Substitutions in a nanobody against a zinc ribbon domain-containing protein

The target was a zinc ribbon domain-containing protein from Flavobacteriaceae, or possibly one domain of it. The modelled site was mostly helical, with aromatic and aliphatic side chains set among charged residues and adjoining loops.

Target sequence: MKELYPELIDYIFQYFWKYYSETERKAIDHNFGAVKFGKYPDNTHPKIDEVKKRFLTTDNEVLKLLENGYSEFIKNTAIRIFNEHGNELELNLCPKCEKIARTPKAKQCRFCGNDWH

The binder was a nanobody of 118 residues, with three variable loops (CDR1, CDR2 and CDR3) on a supporting framework.

Starting sequence: EVQLVESGGGLVQPGGSLTLSCAASGSTFSNNPMAWYRQAPGKKRELVAGIILPFRTSYMDSVKGRFTISRDNAKNSVYLQMNSLRAEDTAVYYCAANDDVSSGELYWGQGTLVTVSS

Backbone model:
Amino acid sequence: MKELYPELIDYIFQYFWKYYSETERKAIDHNFGAVKFGKYPDNTHPKIDEVKKRFLTTDNEVLKLLENGYSEFIKNTAIRIFNEHGNELELNLCPKCEKIARTPKAKQCRFCGNDWH
Amino acid sequence: EVQLVESGGGLVQPGGSLTLSCAASGSTFSNNPMAWYRQAPGKKRELVAGIILPFRTSYMDSVKGRFTISRDNAKNSVYLQMNSLRAEDTAVYYCAANDDVSSGELYWGQGTLVTVSS
């Protein structure tokens, strides 16, 4: 198995969410909930517990995906998507150096500076 | 370990606009969930907006339609575009991140003051 380079991992994770599994989507929601309802000085709003129940999970399969941290979860998710759907991914590659662009609509390479507007 | 630095605060008239920036340092910024909080004098710190993916954002009700959170991974930065500002938006605005969901602790910036006054 080839290791994906970090910029490609980020691109796949950010732009191919349609290929996330249900468990992966729940893991993302759990992590988003943590930043929205994590500990801070005055977390006393009456609806906080109700909102937490919608975003935070006790599902062991979800929590196992996150057990080695969110960075490892991102890497594993991108690798799974690449391995299972690699031929279907429309990757915005630089026509000169073939490295991944920052976004699907970017027209300049972050690595070699090539511009293809 | 993430370090966060906010900027862009200032004095603005009601109805005006400001863009807040949060520059992050750390190798995992590109995919970390990020949020803006604010704290007015004598009030509790409250969530304003959050972002985890380019198209997955969250806003408090009072800022929906006026504020937009975004991020630029090339610059390791998250932004809060604030339009149609009101006096009640006056607060210190804080950028926050969470790199470890199990702890529930947030990394915070130092804050940037926004004052909306005639």
């Amino acid at each position: 198995m080839k290791e994906l380079y970090p910029e490609l991992i980020d691109y796949i994770f950010q732009y191919f969410w349609k290929y996330y599994s249900e468990t992966e989507r729940k893991a993302i929601d759990h992590n988003f909930g943590a930043v929205k309802f994590g500990k801070y000085p005055d977390n006393t709003h009456p609806k906080i517990d109700e909102v937490k129940k919608r975003f935070l999970t006790t599902d062991n399969e979800v929590l196992k995906l996150l057990e080695n941290g969110y960075s490892e979860f991102i890497k594993n998710t991108a690798i799974r998507i690449f391995n299972e759907h690699g031929n279907e991914l429309e990757l915005n590659l630089c026509p000169k150096c073939e490295k991944i662009a920052r976004t699907p609509k970017a027209k300049q390479c972050r690595f070699c500076g090539n511009d293809w507007h | 370990e993430v370090q966060l630095v906010e900027s862009g605060g200032g004095l603005v008239q009601p109805g005006g606009s400001l863009t807040l920036s949060c520059a992050a340092s750390g190798s995992t910024f590109s995919n970390n969930p990020m949020a803006w909080y604010r704290q007015a004098p004598g009030k509790k710190r409250e969530l304003v907006a959050g972002i985890i993916l380019p198209f997955r954002t969250s806003y408090m009700d009072s800022v929906k339609g006026r504020f937009t959170i975004s991020r630029d991974n090339a610059k390791n930065s998250v932004y809060l575009q604030m339009n149609s500002l009101r006096a009640e938006d006056t607060a210190v605005y804080y950028c926050a991140a969470n790199d470890d969901v199990s702890s529930g602790e947030l990394y915070w910036g130092q804050g940037t003051l926004v004052t909306v006054s005639s």

Residues were numbered sequentially along each chain, not by an antibody convention. All structures and binding outcomes were computed rather than measured in the laboratory. Each mutant was made from, and compared with, the best design up to that point, called the parent sequence.

The first mutant carried Leu53His in CDR2, where the leucine lay against target Phe13. Predicted binding showed a large regression from the parent sequence, and the mutant could not be placed reliably on the target. In this background, the more polar histidine may have been unable to replace the leucine's hydrophobic contact.

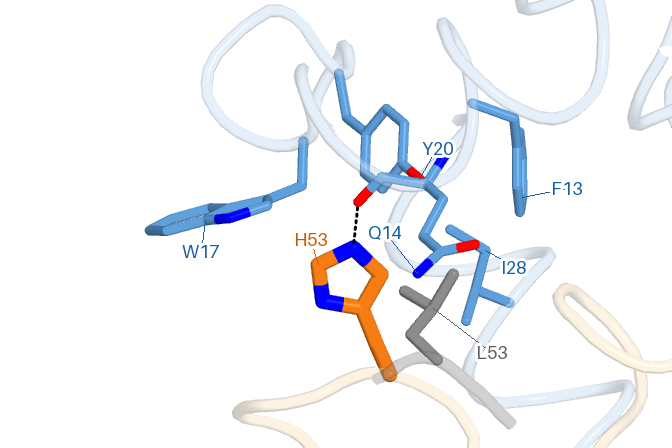
Leu53His, with the old side chain in gray, the new one in orange, and target residues including Phe13 and Gln14 in blue. Here and below, any dashes link polar atoms that lie close in one sampled model; the text follows the consensus of the predictions, so the two can differ.

Leu53His was next paired with Leu106Tyr in CDR3. The leucines touched target Phe13 and Val35, respectively. The predicted affinity trailed far behind that of the parent sequence. No dependable complex emerged, and since Leu53His alone had done similar harm, the tyrosine's effect remained unknown.

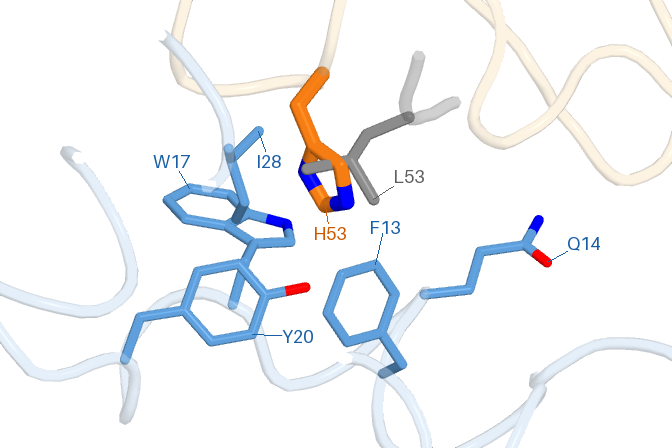
Leu53His in the double mutant, near target Phe13, Gln14 and Trp17.

Ile52Tyr and Val101Gln replaced a CDR2 isoleucine resting on target Ile28 and Phe32 and a CDR3 valine beside target Asn31. This binder was predicted to bind far more weakly than the parent sequence. Its position was uncertain. Tyrosine may have crowded the hydrophobic patch, but neither substitution was tested alone.

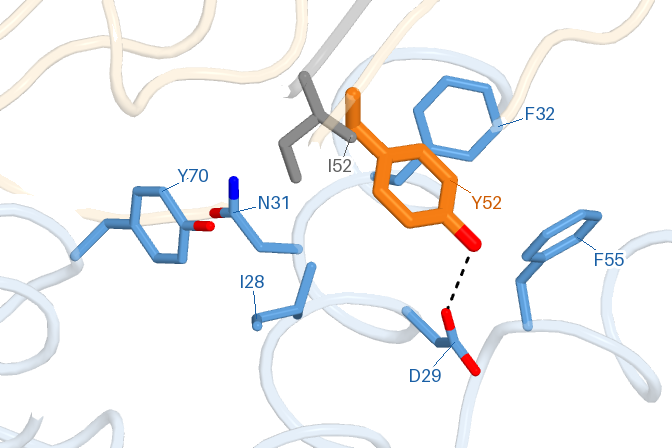
Ile52Tyr among target Ile28, Phe32 and Tyr70.

Ser58Asp and Leu106Phe altered a CDR2 serine next to target Phe32 and the leucine on target Val35. Put simply, the pair was expected to make the binder stick much less tightly. There was no trustworthy arrangement to inspect, and this mutant alone could not show which substitution was responsible.

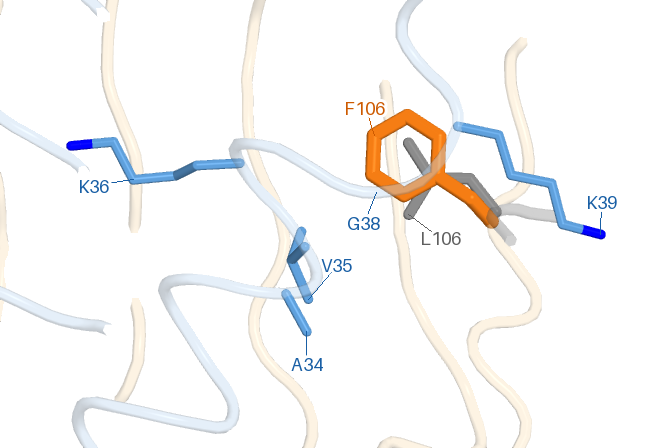
Leu106Phe near target Val35, Gly38 and Lys39.

Gly50Ile added a branched side chain in CDR2, where the glycine only grazed target Phe32. The computed outcome for binding was a decline, with no clear placement of the binder. Glycine has only a hydrogen for a side chain, and its small size may have left room for the target's ring.

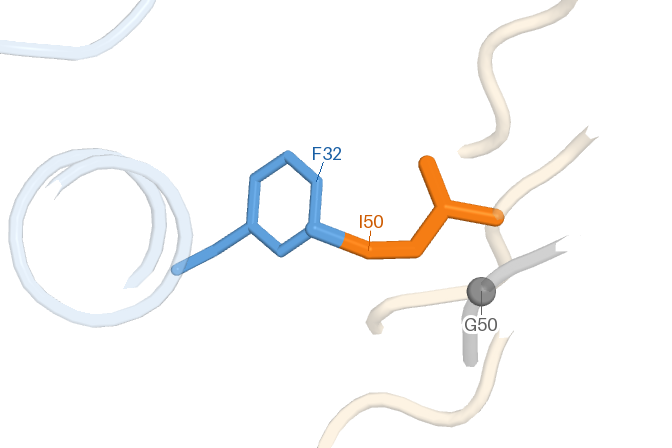
Gly50Ile beside target Phe32.

Gly50Val put a smaller branched residue at the same glancing contact with target Phe32. Relative to the parent sequence, the predicted result was a loss. The complex was again uncertain, but both mutants suggested that this position lacked space for a branched side chain, however suitable its hydrophobicity seemed.

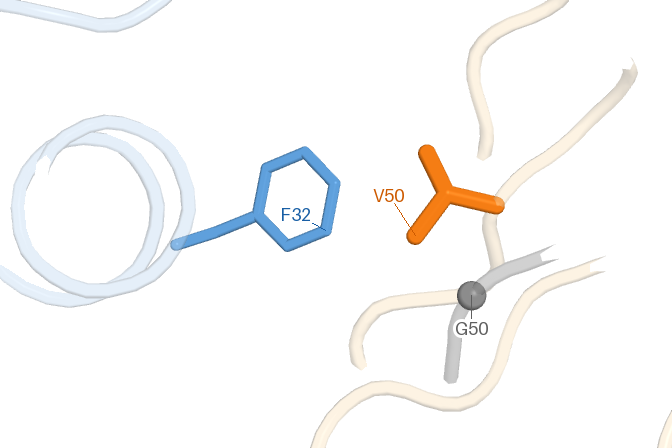
Gly50Val beside target Phe32.

Leu53His and Pro54Phe changed adjacent CDR2 residues, the leucine on target Phe13 and the proline against target Gln14 and Tyr15. Modelled binding regressed sharply from the parent sequence, and no reliable contacts could be read. The histidine was enough to account for this, so little was learned about phenylalanine.

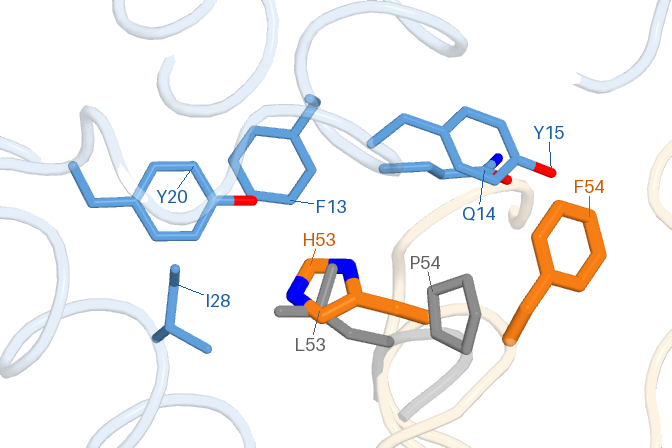
Leu53His and Pro54Phe near target Phe13, Gln14 and Tyr15.

Asn31Tyr was combined with Pro54Val. The CDR1 asparagine hydrogen-bonded to target Asp10 and Gln14 and touched target Phe13 and Ile74, while the proline met target Gln14 and Tyr15. The computed affinity fell far short of that of the parent sequence. The binding geometry was unresolved; losing either the amide's hydrogen bonds or the proline's rigidity could have contributed.

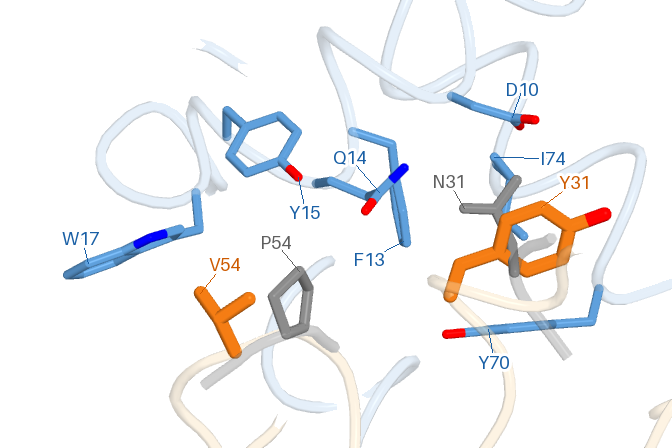
Asn31Tyr and Pro54Val with target Asp10, Gln14, Tyr15 and Ile74.

Pro54Gly, on its own, removed the ring that lay against target Gln14 and Tyr15. This mutant was predicted to bind much more weakly than the parent sequence and had no well-defined position. Proline restricts the backbone whereas glycine frees it, so CDR2 may have lost a useful shape.

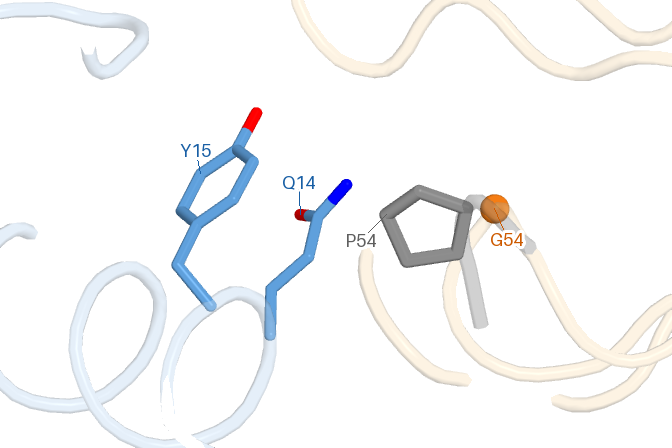
Pro54Gly beside target Gln14 and Tyr15.

Ser58Asp was then made alone, at the serine touching target Phe32. In the model, it made the binder stick more tightly, and this mutant became the parent sequence. The aspartate kept the contact with target Phe32 and also lay against target Lys36, forming a salt bridge that probably explained the gain. Elsewhere, binder Arg45 gained a backbone hydrogen bond to target Asp42, and binder Ile52 reached target Tyr70. The earlier loss with Ser58Asp and Leu106Phe now pointed to the phenylalanine.

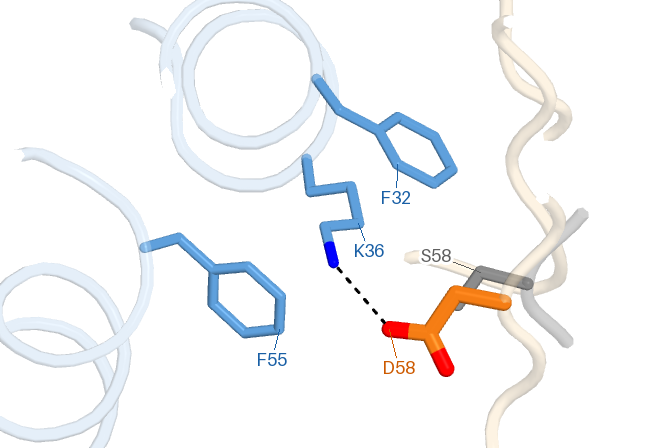
Ser58Asp with target Phe32, Lys36 and Phe55.

Asn98Glu and Leu106Phe were introduced together in CDR3. The asparagine brushed target Asn31, Ala34 and Val35, and the leucine rested on target Val35 and Gly38. The predicted outcome was a steep decline, without a credible binding arrangement. Both replacements were larger and may have fitted poorly around target Val35, although their effects were not separated.

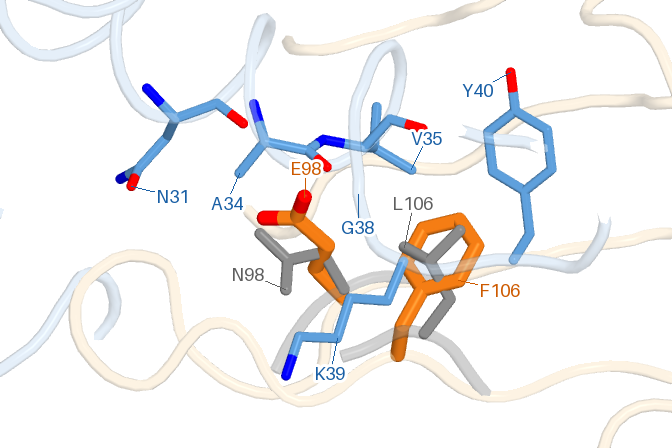
Asn98Glu and Leu106Phe, laid onto the earlier design's pose, near target Asn31, Val35 and Gly38.

Pro54Leu replaced a proline that, in this parent sequence, made only light contact with target Gln14. By comparison, the computed binding outcome was a loss. Leucine packed against target Gln14 and Tyr15, but binder Ile52 lost contact with target Tyr70. As with glycine, the result suggested that proline's hold on the backbone mattered, and that extra local packing could not replace it.

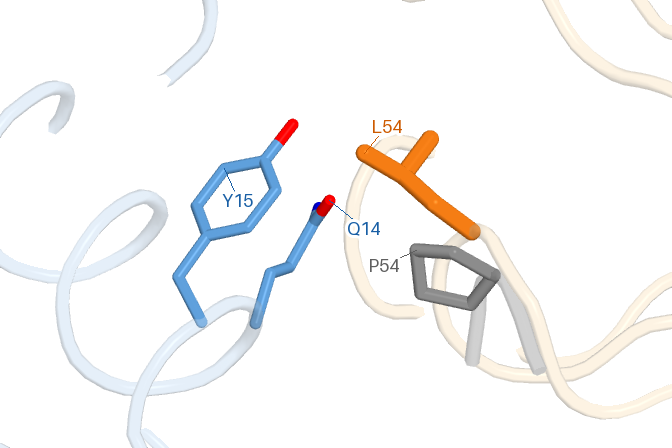
Pro54Leu beside target Gln14 and Tyr15.

Val101Arg and Ser103Pro changed CDR3, where the valine skimmed target His30, Asn31 and Ala34 and the serine just reached target Lys39. Predicted binding showed a large improvement, and both substitutions joined Ser58Asp in the parent sequence. The arginine lay against target Asn68, while the proline lightly touched the residues the valine had skimmed. Binder Asn98 gained hydrogen bonds to the backbone of target Asn31 and Val35, and binder Asp100 met target Gly69, although binder Ile52 left target Tyr70. The loop seemed to have settled into a better fit, for which neither substitution could be credited alone.

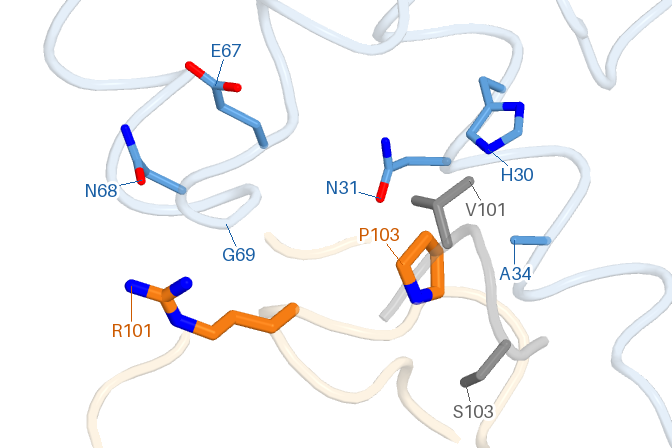
Val101Arg and Ser103Pro, with the old binder laid onto the new pose, near target His30, Asn31, Ala34 and Asn68.

Ile52Thr and Asn98Val replaced the isoleucine on target Ile28 and Phe32 and the asparagine bonded to the target backbone. The expected affinity lay far below that of the parent sequence. No convincing complex was obtained. Threonine offered less hydrophobic surface and valine lacked the amide, so either could have been costly.

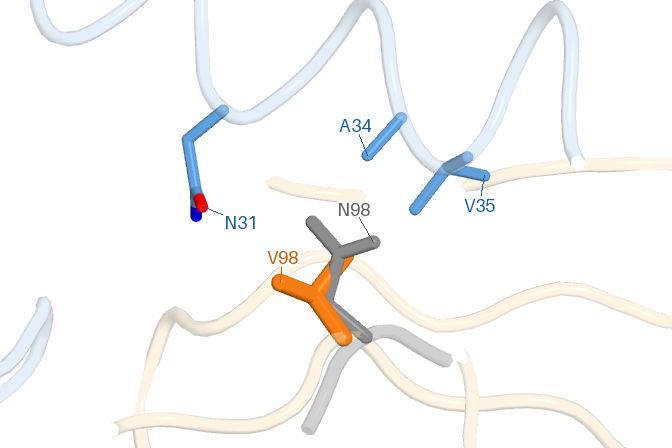
Asn98Val in the double mutant, with target Asn31, Ala34 and Val35.

Asn98Val was then made singly. The asparagine bonded to the backbone of target Asn31 and Val35 and lay against target Ala34 and Val35. This binder was predicted to bind far more weakly than the parent sequence, and its placement was unreliable. Valine alone thus sufficed for the loss, probably because its side chain cannot form hydrogen bonds.

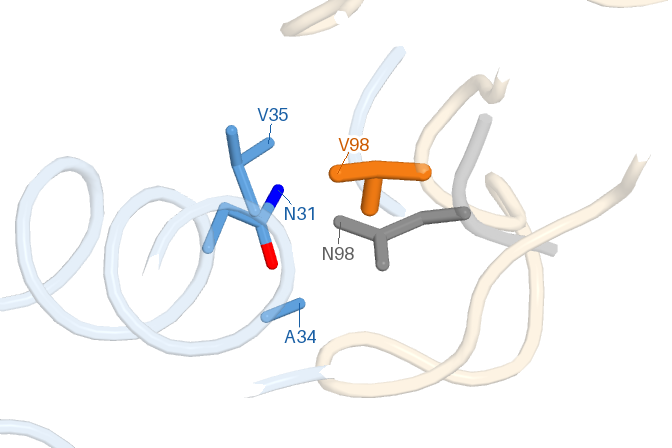
Asn98Val with target Asn31, Ala34 and Val35.

Leu106Glu put an acidic residue in place of the leucine on target Val35 and Gly38. In short, the modelled binder held on much less tightly, with no settled orientation. A carboxylate is costly to remove from water, and this nonpolar patch presumably offered nothing in return. Taken with the phenylalanine mutants, this suggested that both shape and hydrophobicity mattered here.

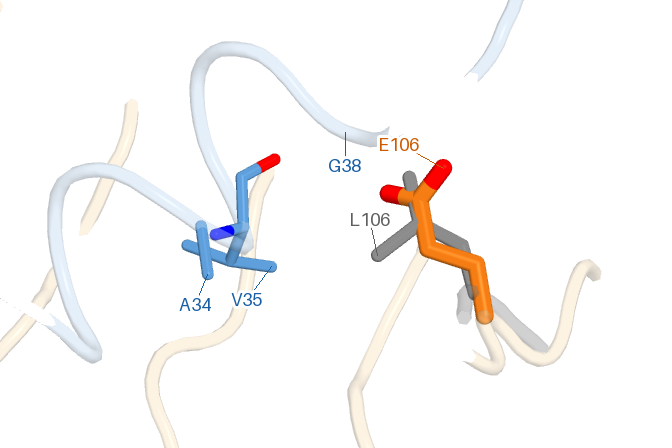
Leu106Glu, laid onto the earlier design's pose, near target Ala34, Val35 and Gly38.

Leu53His was combined with Asp99Arg in CDR3. The leucine still touched target Phe13, while the aspartate had no persistent partner on the target. Predicted binding was essentially unchanged, and the parent sequence was retained. The histidine packed against target Phe13 and Gln14 and hydrogen-bonded to their backbone, whereas the arginine found no lasting contact. Binder Pro54 and Phe55 reached target Trp17, and binder Asp100 packed against target Ser71. However, binder Asn31 lost its hydrogen bonds to target Asp10 and Gln14, and binder Pro54 left target Gln14, so gains and losses may have balanced. The new tolerance of histidine could have come from Asp99Arg or from the substitutions already adopted.

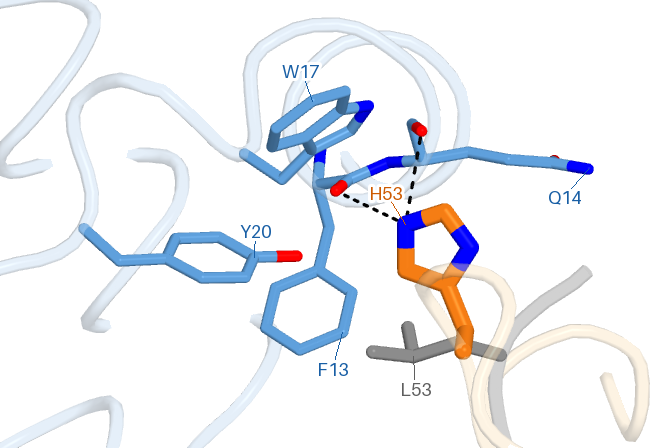
Leu53His with target Phe13, Gln14, Trp17 and Tyr20.

Ile51Leu and Arg56Gln altered CDR2. The isoleucine scarcely met target Phe32, whereas the arginine lay on that ring and formed a salt bridge with target Asp29. Against the parent sequence, the predicted outcome was a large loss, and the interface could not be defined. Removal of the charge pair was a plausible cause, though the leucine may also have contributed.

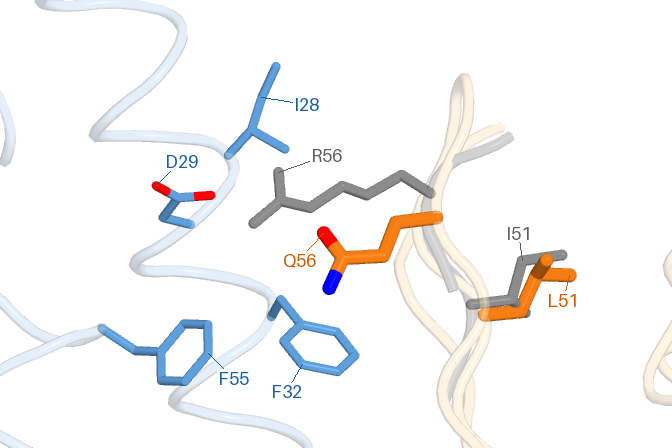
Ile51Leu and Arg56Gln near target Asp29 and Phe32.

Pro33Tyr replaced a CDR1 proline nestled among target Asn31, Phe32, Val35 and Tyr70. Computed binding showed a large regression from the parent sequence. The binder shifted, and the tyrosine kept only target Val35 of those partners. Binder Pro54, Asp100 and Pro103 gained packing with target Phe13, Ser71 and Ala34, respectively, but binder Asn31 lost its hydrogen bonds to target Asp10 and Gln14, and binder Ala35 left target Val35. The aromatic ring was probably too large for the proline's space.

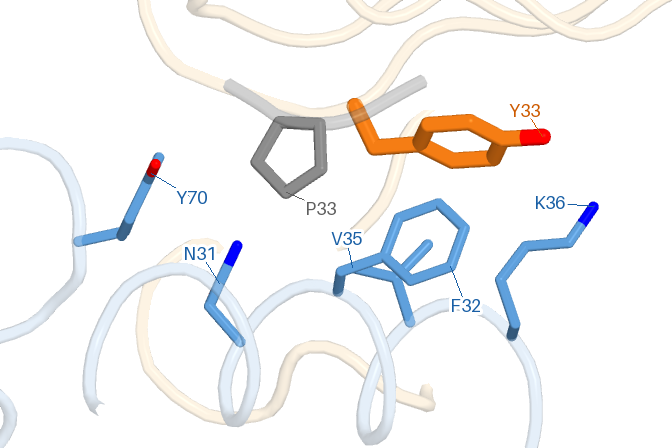
Pro33Tyr among target Asn31, Phe32, Val35 and Tyr70.

The best design overall carried Ser58Asp, Val101Arg and Ser103Pro. Its predicted binding was far better than that of the starting nanobody, and its interface was modelled with moderate confidence.

Final sequence: EVQLVESGGGLVQPGGSLTLSCAASGSTFSNNPMAWYRQAPGKKRELVAGIILPFRTDYMDSVKGRFTISRDNAKNSVYLQMNSLRAEDTAVYYCAANDDRSPGELYWGQGTLVTVSS

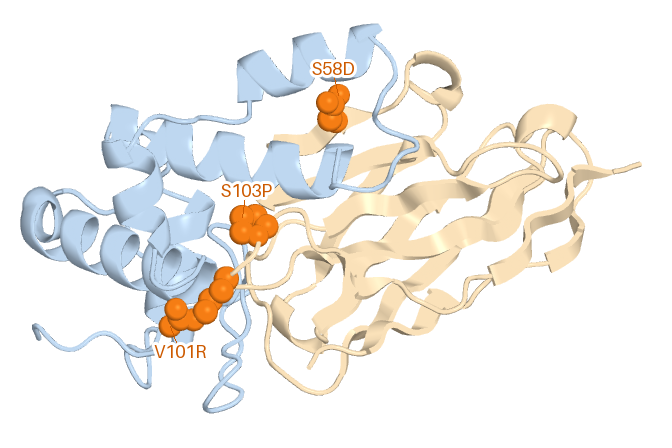
The final complex, with the target in pale blue, the binder in pale orange, and the side chains that differ from the start as orange spheres.

The predictions favored a binder that covered the target's hydrophobic residues with closely fitting nonpolar side chains: Pro33 and Ile52 around target Phe32, and Leu106 on target Val35. Polar groups were favored where they had specific partners, with binder Asn31 bonding to target Asp10 and Gln14, binder Asn98 to the target backbone, and binder Arg56 and Asp58 pairing with target Asp29 and Lys36. In the framework, Tyr37 bonded to the backbone of target Val35 and Lys36. Binder Arg101 and Pro103 were favored together, in a CDR3 whose Asp100 bonded to target Tyr70 and Ser71 and whose Gly104 and Glu105 engaged target Lys39.

The same predictions argued against branched residues at binder position 50, a large aromatic ring at 33 and probably at 106, a negative charge at 106, and replacement of binder Pro54 or Asn98. Histidine at binder position 53 was tolerated in only one sequence context, leaving leucine the safer choice against target Phe13.